The residue to watch on this target is a tryptophan. It sits on an exposed strand, broad, flat and greasy, with a phenylalanine and an aspartate for neighbors, and the third loop of our binder lies right over it. The target is a DUF4352 domain-containing protein from Mycobacteriaceae, and what we modelled may be only one domain of it.

The target's sequence: MQITGAFIAIHAEIVDQKLNVTGGVLDWISVPKVGSVDDAGNPIGGLFYLVTLMQAGPDDQQKPCRMKLELARHDQTVETLAEGEITFDGDTGENRFWVMPFVMQAERQGRMVLINSIEGGGFVSIPVDVRFS

The binder is a nanobody, and this is where it started: QVQLVESGGGLVQAGGSLRLSCAASGFTFNVFFIYWYRQAPGKEREWVAAIILNSGYKEYADSVKGRFTISRDNAKNTVYLQMNSLKPEDTAVYYCYVNMSGSYWGQGTQVTVSA

This is the structural model for those sequences.
Amino acid sequence: MQITGAFIAIHAEIVDQKLNVTGGVLDWISVPKVGSVDDAGNPIGGLFYLVTLMQAGPDDQQKPCRMKLELARHDQTVETLAEGEITFDGDTGENRFWVMPFVMQAERQGRMVLINSIEGGGFVSIPVDVRFS
Amino acid sequence: QVQLVESGGGLVQAGGSLRLSCAASGFTFNVFFIYWYRQAPGKEREWVAAIILNSGYKEYADSVKGRFTISRDNAKNTVYLQMNSLKPEDTAVYYCYVNMSGSYWGQGTQVTVSA
Repeated sequence: MQITGAFIAIHAEIVDQKLNVTGGVLDWISVPKVGSVDDAGNPIGGLFYLVTLMQAGPDDQQKPCRMKLELARHDQTVETLAEGEITFDGDTGENRFWVMPFVMQAERQGRMVLINSIEGGGFVSIPVDVRFS
Repeated sequence: QVQLVESGGGLVQAGGSLRLSCAASGFTFNVFFIYWYRQAPGKEREWVAAIILNSGYKEYADSVKGRFTISRDNAKNTVYLQMNSLKPEDTAVYYCYVNMSGSYWGQGTQVTVSA
């Protein structure tokens, strides 16, 4: 399984096995400051979607693969946000994708980098300019 | 294979409570929404609540805010819907749903609220 691309969007969903995207290829996101809550005291955040595009090789049919999502900070430290196995239904074909909603609050404005990788299938780095809402 | 199995439905009097469960299997990557939908007889399926398993971020339909609570147990790959102060209009088949590489529905669990 090889990553061929990724992007951030305002919204993404699957309708009739096709990917529909609204506000794709975002360069910046607007998120609340860390500590922001609604009237009931629940944390609020900026909701955004990461879409990862992939291509299956001959040996990838019916085979789970391991995906990782990481965040690189301005000081070059890298934090793992999520890691686990992904699977696809039946014979999905060679062109595949994965839709990931994520919710952010930020302490600071500025550049961050999301890193999405597949074990043995490469990685993609998505720079995101974070702004306060 | 992605599978979703709902449980916890039943018959309850108005003002009562039920807890629904949705057990997910076939994957372990946890950055996705699990949704609860419901469908009453003769009506279209409507969204009730959602949670992102990874972050615990939650959303609710206006009709259930303050009465229903969605929660998760990532060790069991399971989502719960705690339904309090139940009303006859909450009577429906409740479904869990995910949408990440395809659209996947559970088989549903019946909730019946008597007056």

I number both chains straight along the sequence, so don't expect the usual antibody numbering. The tryptophan is the target's W98. Near it are the target's L47, Y49, P101 and V103, an oily patch, and the edge strand running from L81 to I86, with E83 and E85 on it. The binder's first loop, CDR1, covered the edge strand and part of the patch. CDR2 leaned on P101 and V103, and CDR3 reached W98 and I14.

Everything here, structures and outcomes alike, was computed; the binding effects are plausible, but nobody has measured them. Each round put three swaps together on the incumbent, the best design so far, and a variant took over only if it was predicted to bind better.

Round one, on the starting design, was G26->S, F33->K and Y57->F. Scoring of the trio against the target placed it far below the incumbent, which stayed. In CDR1, F33 had rested on the target's L47 and P101; K33 kept P101, lost L47 and bonded to Y49. S26 lost the backbone hydrogen bond to T87, and T28 nearby let go of E85. F57, in CDR2, actually gained L47 and G45. My inference is that a charged lysine was a poor trade for an aromatic ring on an oily patch.

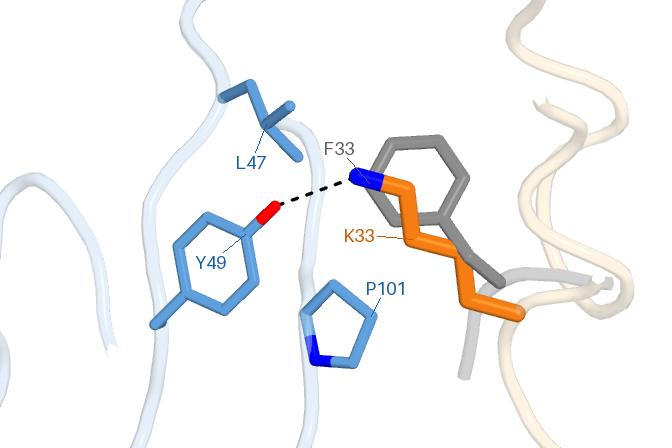
F33->K in close-up, with the old side chain gray, the new one orange, and the target's L47, Y49 and P101 blue. In every panel, a dashed line is a polar contact in that particular model; a bond that most other predictions lack is treated as absent in the text.

Round two stayed in CDR3, with N99->I, M100->L and S101->M. Predicted binding with these swaps worsened badly, and the incumbent held its place. N99 had bonded to the backbone of the target's I14, while M100 and S101 both lay against W98. The model couldn't settle on how the variant sat, so there are no new contacts to read. Isoleucine can't make the side-chain hydrogen bond that N99 made, which may be part of it.

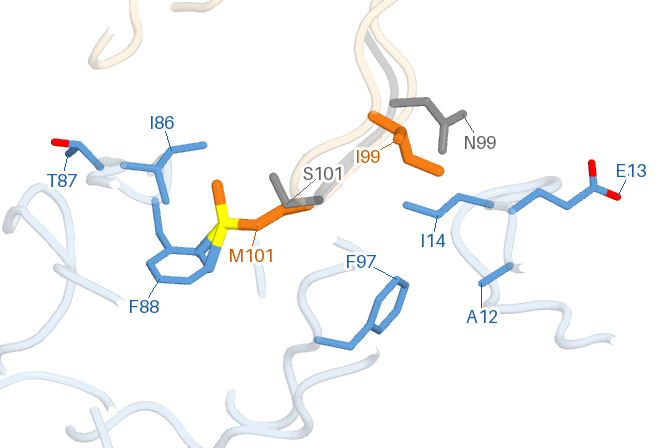
S101->M and N99->I, with the target's A12, E13, I14, I86, T87, F88 and F97.

Round three was T28->A, F32->V and M100->F. My guess, going by the prediction, is that this set weakened binding, plainly though not drastically; the incumbent stayed. F100 kept M100's place on W98 and its backbone bond with V99, and V32 grazed P101 just as F32 had. The change was at 28, in CDR1, where the threonine's bonds to E85 shrank to a light touch. Alanine has no polar group to offer there, and I suspect that mattered.

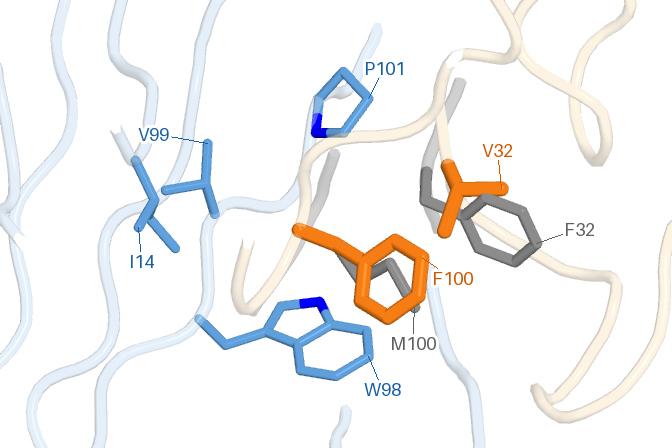
M100->F and F32->V beside the target's I14, W98, V99 and P101.

Round four was G26->N, V31->R and Y104->N. In silico, this variant's affinity declined sharply relative to the incumbent, so nothing carried forward. V31 had sat on the target's M100 and P101, and Y104, late in CDR3, had held D89 by contact and hydrogen bond. The predicted pose was too uncertain to show what replaced them. Putting a charged arginine where a small greasy valine had been is my tentative explanation.

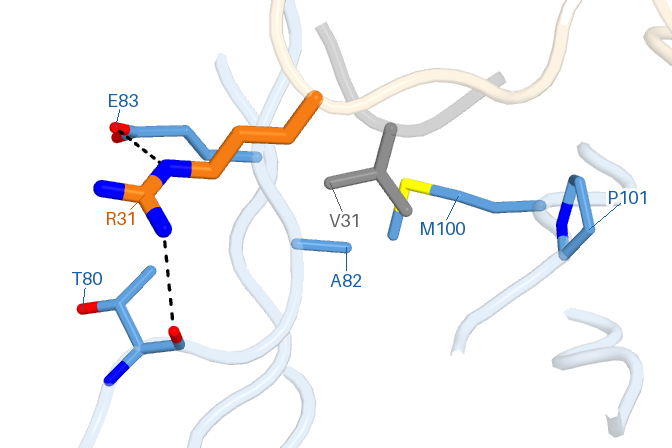
V31->R, with the target's T80, A82, E83, M100 and P101.

Round five was G26->N, Y57->R and S101->E. The modelled binder bearing them engaged the target much less tightly than the incumbent did, and was dropped. R57 kept V103 and added L47 and a bond to the backbone of G45. E101 held on to F88 and W98. But N26 lost T87, F29 lost its backbone bond with E85, and Y104 slipped off D89. The swapped side chains at 57 and 101 kept their footing, so the contacts don't really explain the size of the drop.

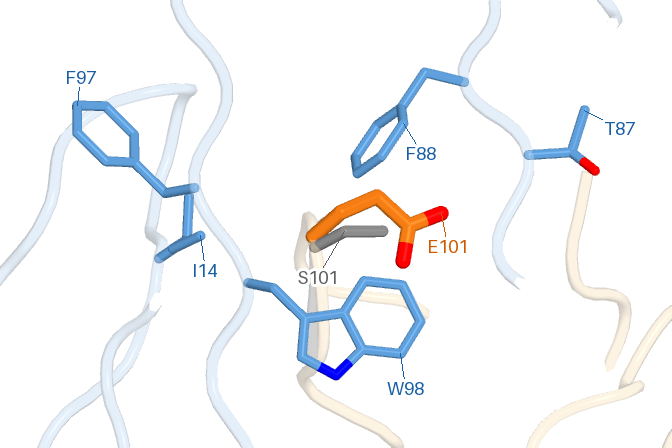
S101->E near the target's I14, T87, F88, F97 and W98.

Round six was F27->V, N54->D and S103->H. Scoring placed this set far below the incumbent, which survived again. In CDR2, N54 had bonded to the backbone of the target's L81; in CDR3, S103 had done the same with I14. F27 had only brushed E85 and T87. No reliable placement came out for the variant, so the fate of those bonds is unknown, and I'd leave the cause open.

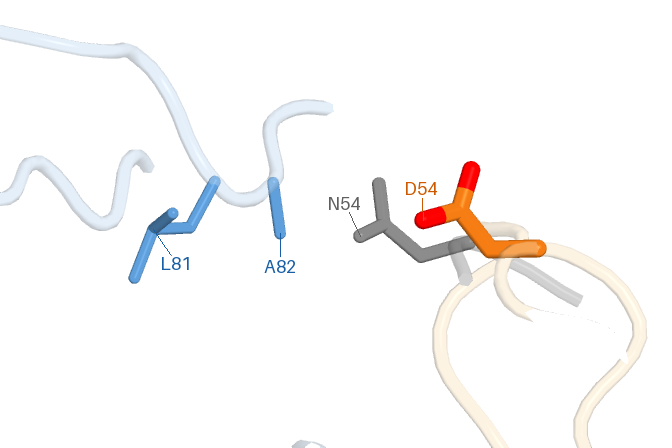
N54->D, with the target's L81 and A82.

Round seven was V31->A, S101->D and S103->E. Predicted binding with these swaps improved, and the variant became the incumbent. D101 covered F88 and W98 as the serine had. E103 did more than S103: it lay on I14 and V15 and bonded to the backbone of D16, though its negative charge sat close to D16's own. A31 kept M100 but gave up P101, and G26, T28 and F29 each lost a backbone bond. My inference is that the longer reach of E103 helped, but the three swaps were never separated.

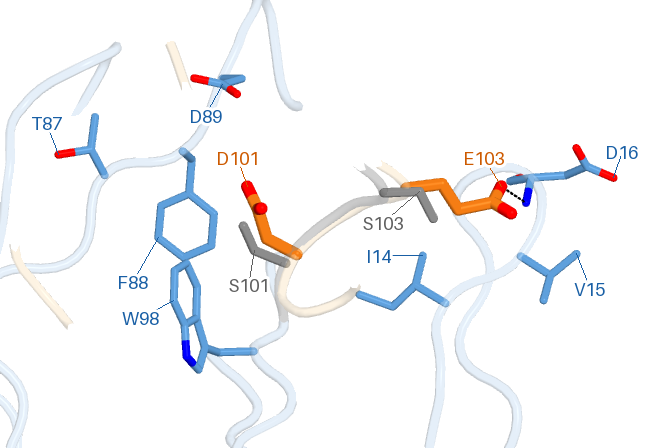
S101->D and S103->E, with the target's I14, V15, D16, T87, F88, D89 and W98.

Round eight, on that new incumbent, was F33->L, D101->E and E103->P. My guess from the prediction is that this trio weakened binding severely; the incumbent stayed. L33 kept P101 but lost L47 and Y49. E101 still covered F88 and W98, with its charge now close to the like charge of D89. P103 merely skimmed I14. Proline has no acidic group to bond with D16's backbone, a likely part of the loss.

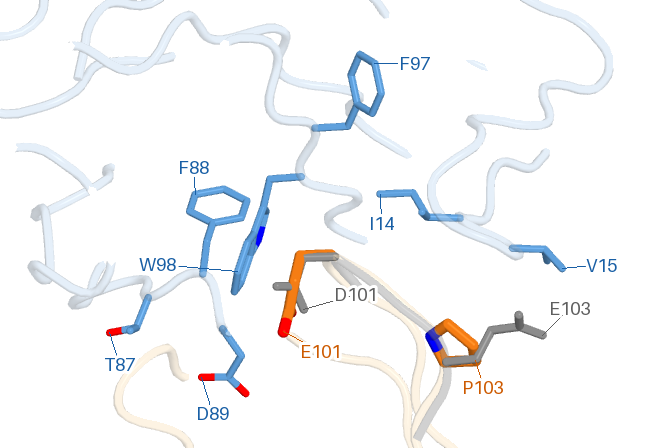
D101->E and E103->P, with the target's I14, V15, T87, F88, D89, F97 and W98.

Round nine was F33->R, S55->D and N99->E. In silico, the variant's affinity fell far below the incumbent's, and it went no further. R33 bonded to Y49 and stayed on P101 but lost L47. D55 skimmed V103 as S55 had, and E99 repeated N99's contacts with E13 and I14. F29, which wasn't swapped, came away from E83, G84 and I86. As with lysine, I'd infer that charge replaced an aromatic ring poorly at 33.

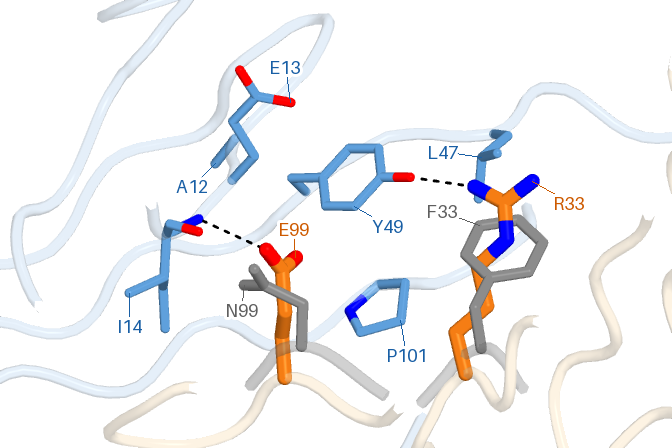
N99->E and F33->R, with the target's A12, E13, I14, L47, Y49 and P101.

Round ten was F29->V, F33->I and G102->P. The modelled binder bearing them held the target far less tightly than the incumbent, which remained. F29 had spread across the target's M67, A82, E83, G84, I86, W98 and M100; V29 just touched E85. I33 kept Y49 and P101 without L47. The whole binder shifted, and M100 and D101 both left W98. Valine is simply much smaller than phenylalanine, which probably cost a good deal of that cover.

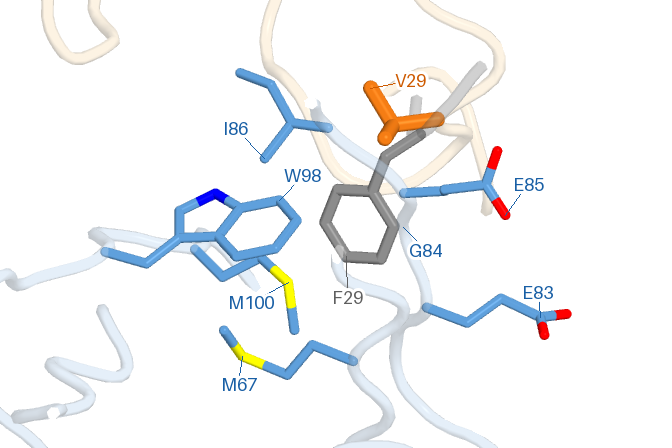
F29->V, with the target's M67, E83, G84, E85, I86, W98 and M100.

Round eleven was F33->D, Y57->I and N99->H. Scoring of the three against the target put them far below the incumbent, so it stood. They replaced a phenylalanine on L47, Y49 and P101, a tyrosine on L47 and V103, and an asparagine on E13 and I14. Where the new side chains went can't be said, because the prediction was unsure of the pose. A negative charge on the oily patch is the swap I'd suspect first.

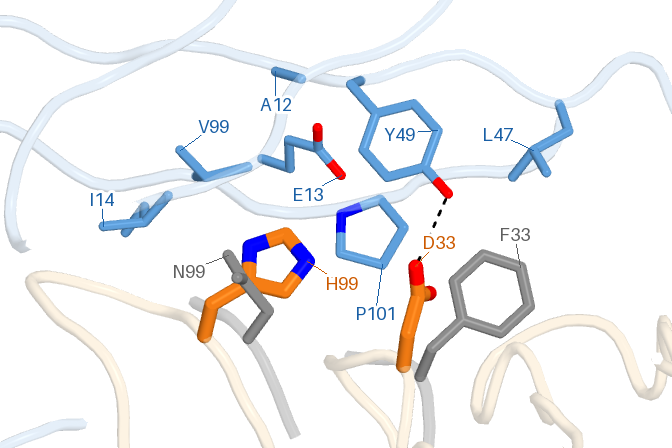
N99->H and F33->D, with the target's A12, E13, I14, L47, Y49, V99 and P101.

Round twelve was Y35->W, N54->Y and Y57->F. Predicted binding with this set worsened badly, and the incumbent was kept. W35 touched Y49 as lightly as Y35 had. Y54 picked up T80, L81, A82 and E83, where N54 had only skimmed the strand. F57 held V103 but lost L47. On balance there was more contact, not less, so the contact picture doesn't account for this one.

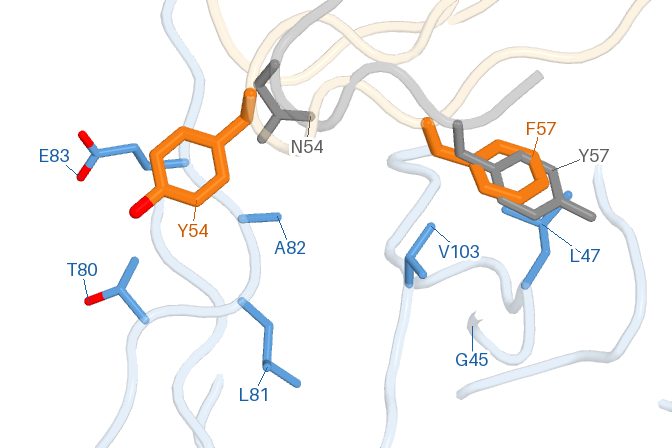
N54->Y and Y57->F, with the target's G45, L47, T80, L81, A82, E83 and V103.

Round thirteen was T28->I, I52->P and Y97->R. My guess, on the computed result, is that these swaps weakened binding greatly; the incumbent stayed put. T28 had bonded to the backbone of E85, I52 had rested on P101, and Y97 had just met I14. The variant's pose was too blurred to trace any of them. Isoleucine has no polar group to replace threonine's bond, and that may have contributed.

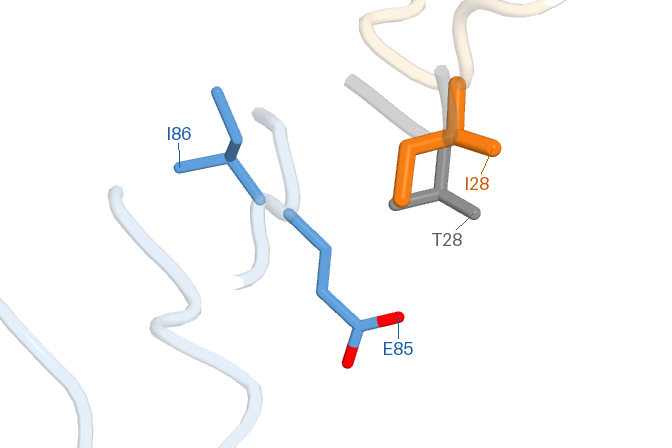
T28->I, with the target's E85 and I86.

Round fourteen was N30->D, L53->R and M100->Q. In silico, this variant's affinity improved over the incumbent's, and it took over. N30 had touched nothing steadily; D30 lay on A82 and E83 and bonded to E83 through both its backbone and its side chain, the latter to E83's backbone. Q100 kept M100's hold on W98 and V99. R53, like L53, had no steady contact. T28 tightened on E85, while A31 left M100. I'd infer that D30's new hold helped, though its partners may share the credit.

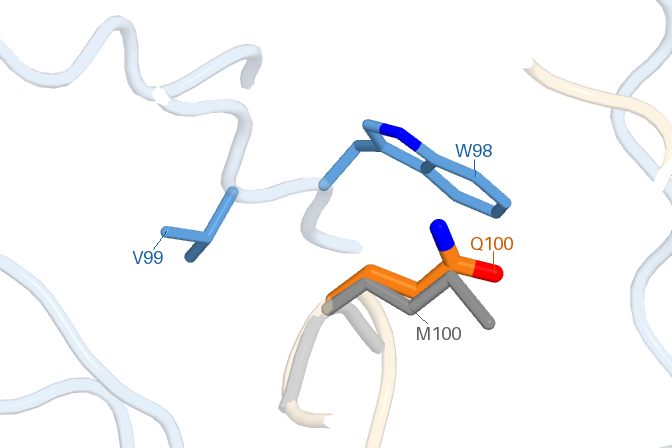
M100->Q, with the target's W98 and V99.

Round fifteen, on the new incumbent, was D30->A, F32->I and I52->F. The modelled binder bearing them gripped the target far less tightly, and the incumbent stayed. A30 lost the whole hold on A82 and E83. I32 still grazed P101, and F52 kept P101 and added V103. T28 lost its backbone bond with E85, and N54 its bond to L81. Alanine can't make the side-chain bond aspartate made, a plausible part of the drop.

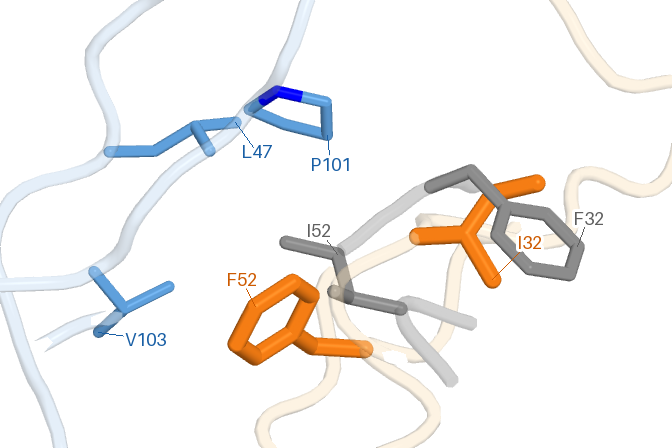
I52->F and F32->I, with the target's L47, P101 and V103.

Round sixteen was T28->R, S55->F and N99->R. Scoring placed it far below the incumbent, which held. R28 kept its backbone bond with E85 but lost the side-chain one. F55 spread over L81, F102 and V103, and R99 bonded to I14 but no longer lay on it or E13. The binder shifted, and Q100 came off W98. Three much bulkier side chains at once may have forced that shift.

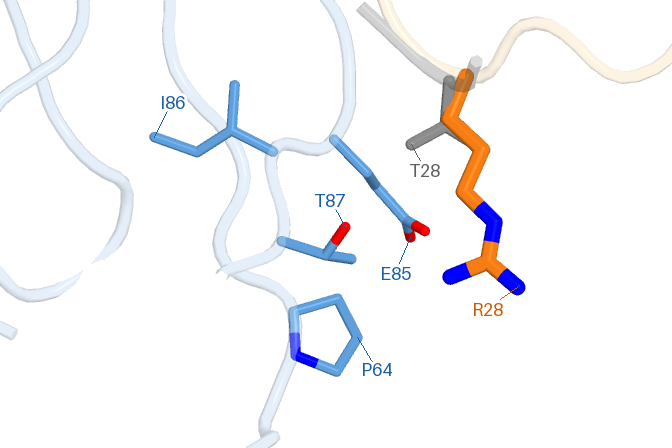
T28->R, with the target's P64, E85, I86 and T87.

Round seventeen was T28->D, I52->P and Y57->Q. Predicted binding with these swaps worsened badly, and the incumbent was left in place. They displaced the threonine on E85, the isoleucine on P101 and the tyrosine on L47 and V103. The model gave no trustworthy position for the result. D28 would bring a negative charge toward acidic E85, which I'd count as one possible cause.

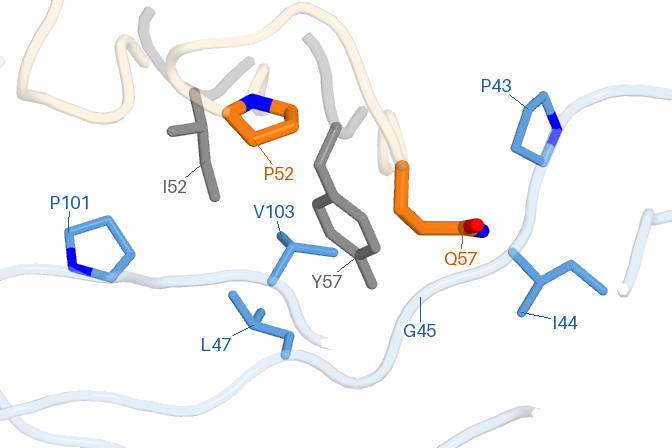
Y57->Q and I52->P, with the variant laid onto the earlier design's pose and the target's P43, I44, G45, L47, P101 and V103 drawn.

So the incumbent from round fourteen was the overall best, predicted to bind far better than the start. It carried N30->D, V31->A, L53->R, M100->Q, S101->D and S103->E: QVQLVESGGGLVQAGGSLRLSCAASGFTFDAFFIYWYRQAPGKEREWVAAIIRNSGYKEYADSVKGRFTISRDNAKNTVYLQMNSLKPEDTAVYYCYVNQDGEYWGQGTQVTVSA

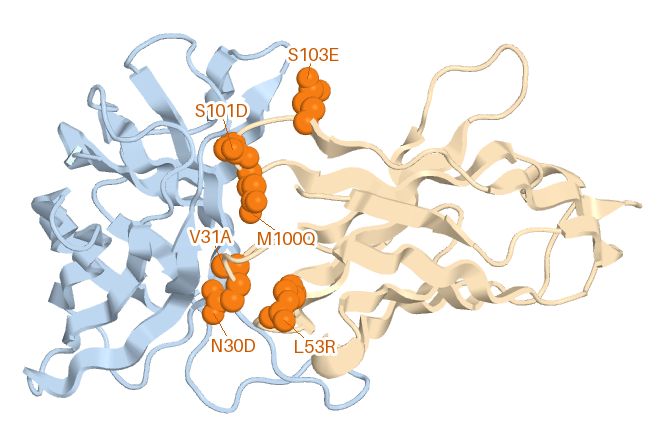
The whole final complex, target pale blue and binder pale orange, with the side chains that differ from the start as orange spheres.

What does this target want from a binder? Every round moved three residues, so these are leanings. The predictions favor big aromatics at 29 and 33, F29 over the edge strand and W98, F33 on L47, Y49 and P101; smaller or charged replacements all sat in losing sets. They favor threonine at 28, facing E85, and aspartate at 30, bonded to E83's backbone. In CDR2, keep I52 on P101, N54 by L81 and Y57 on L47 and V103; even phenylalanine at 57 came only with losses. In CDR3, N99 looks worth keeping at I14, though E99 matched its contacts and still lost. Position 100 took glutamine over W98, while leucine and phenylalanine came with losses. At 101, the short acid aspartate did well and glutamate didn't. At 103, glutamate reached I14, V15 and D16's backbone, despite the nearby like charge. Avoid charge on the oily patch and proline at 52 or 103, and don't count contacts as proof: several losing sets gained some.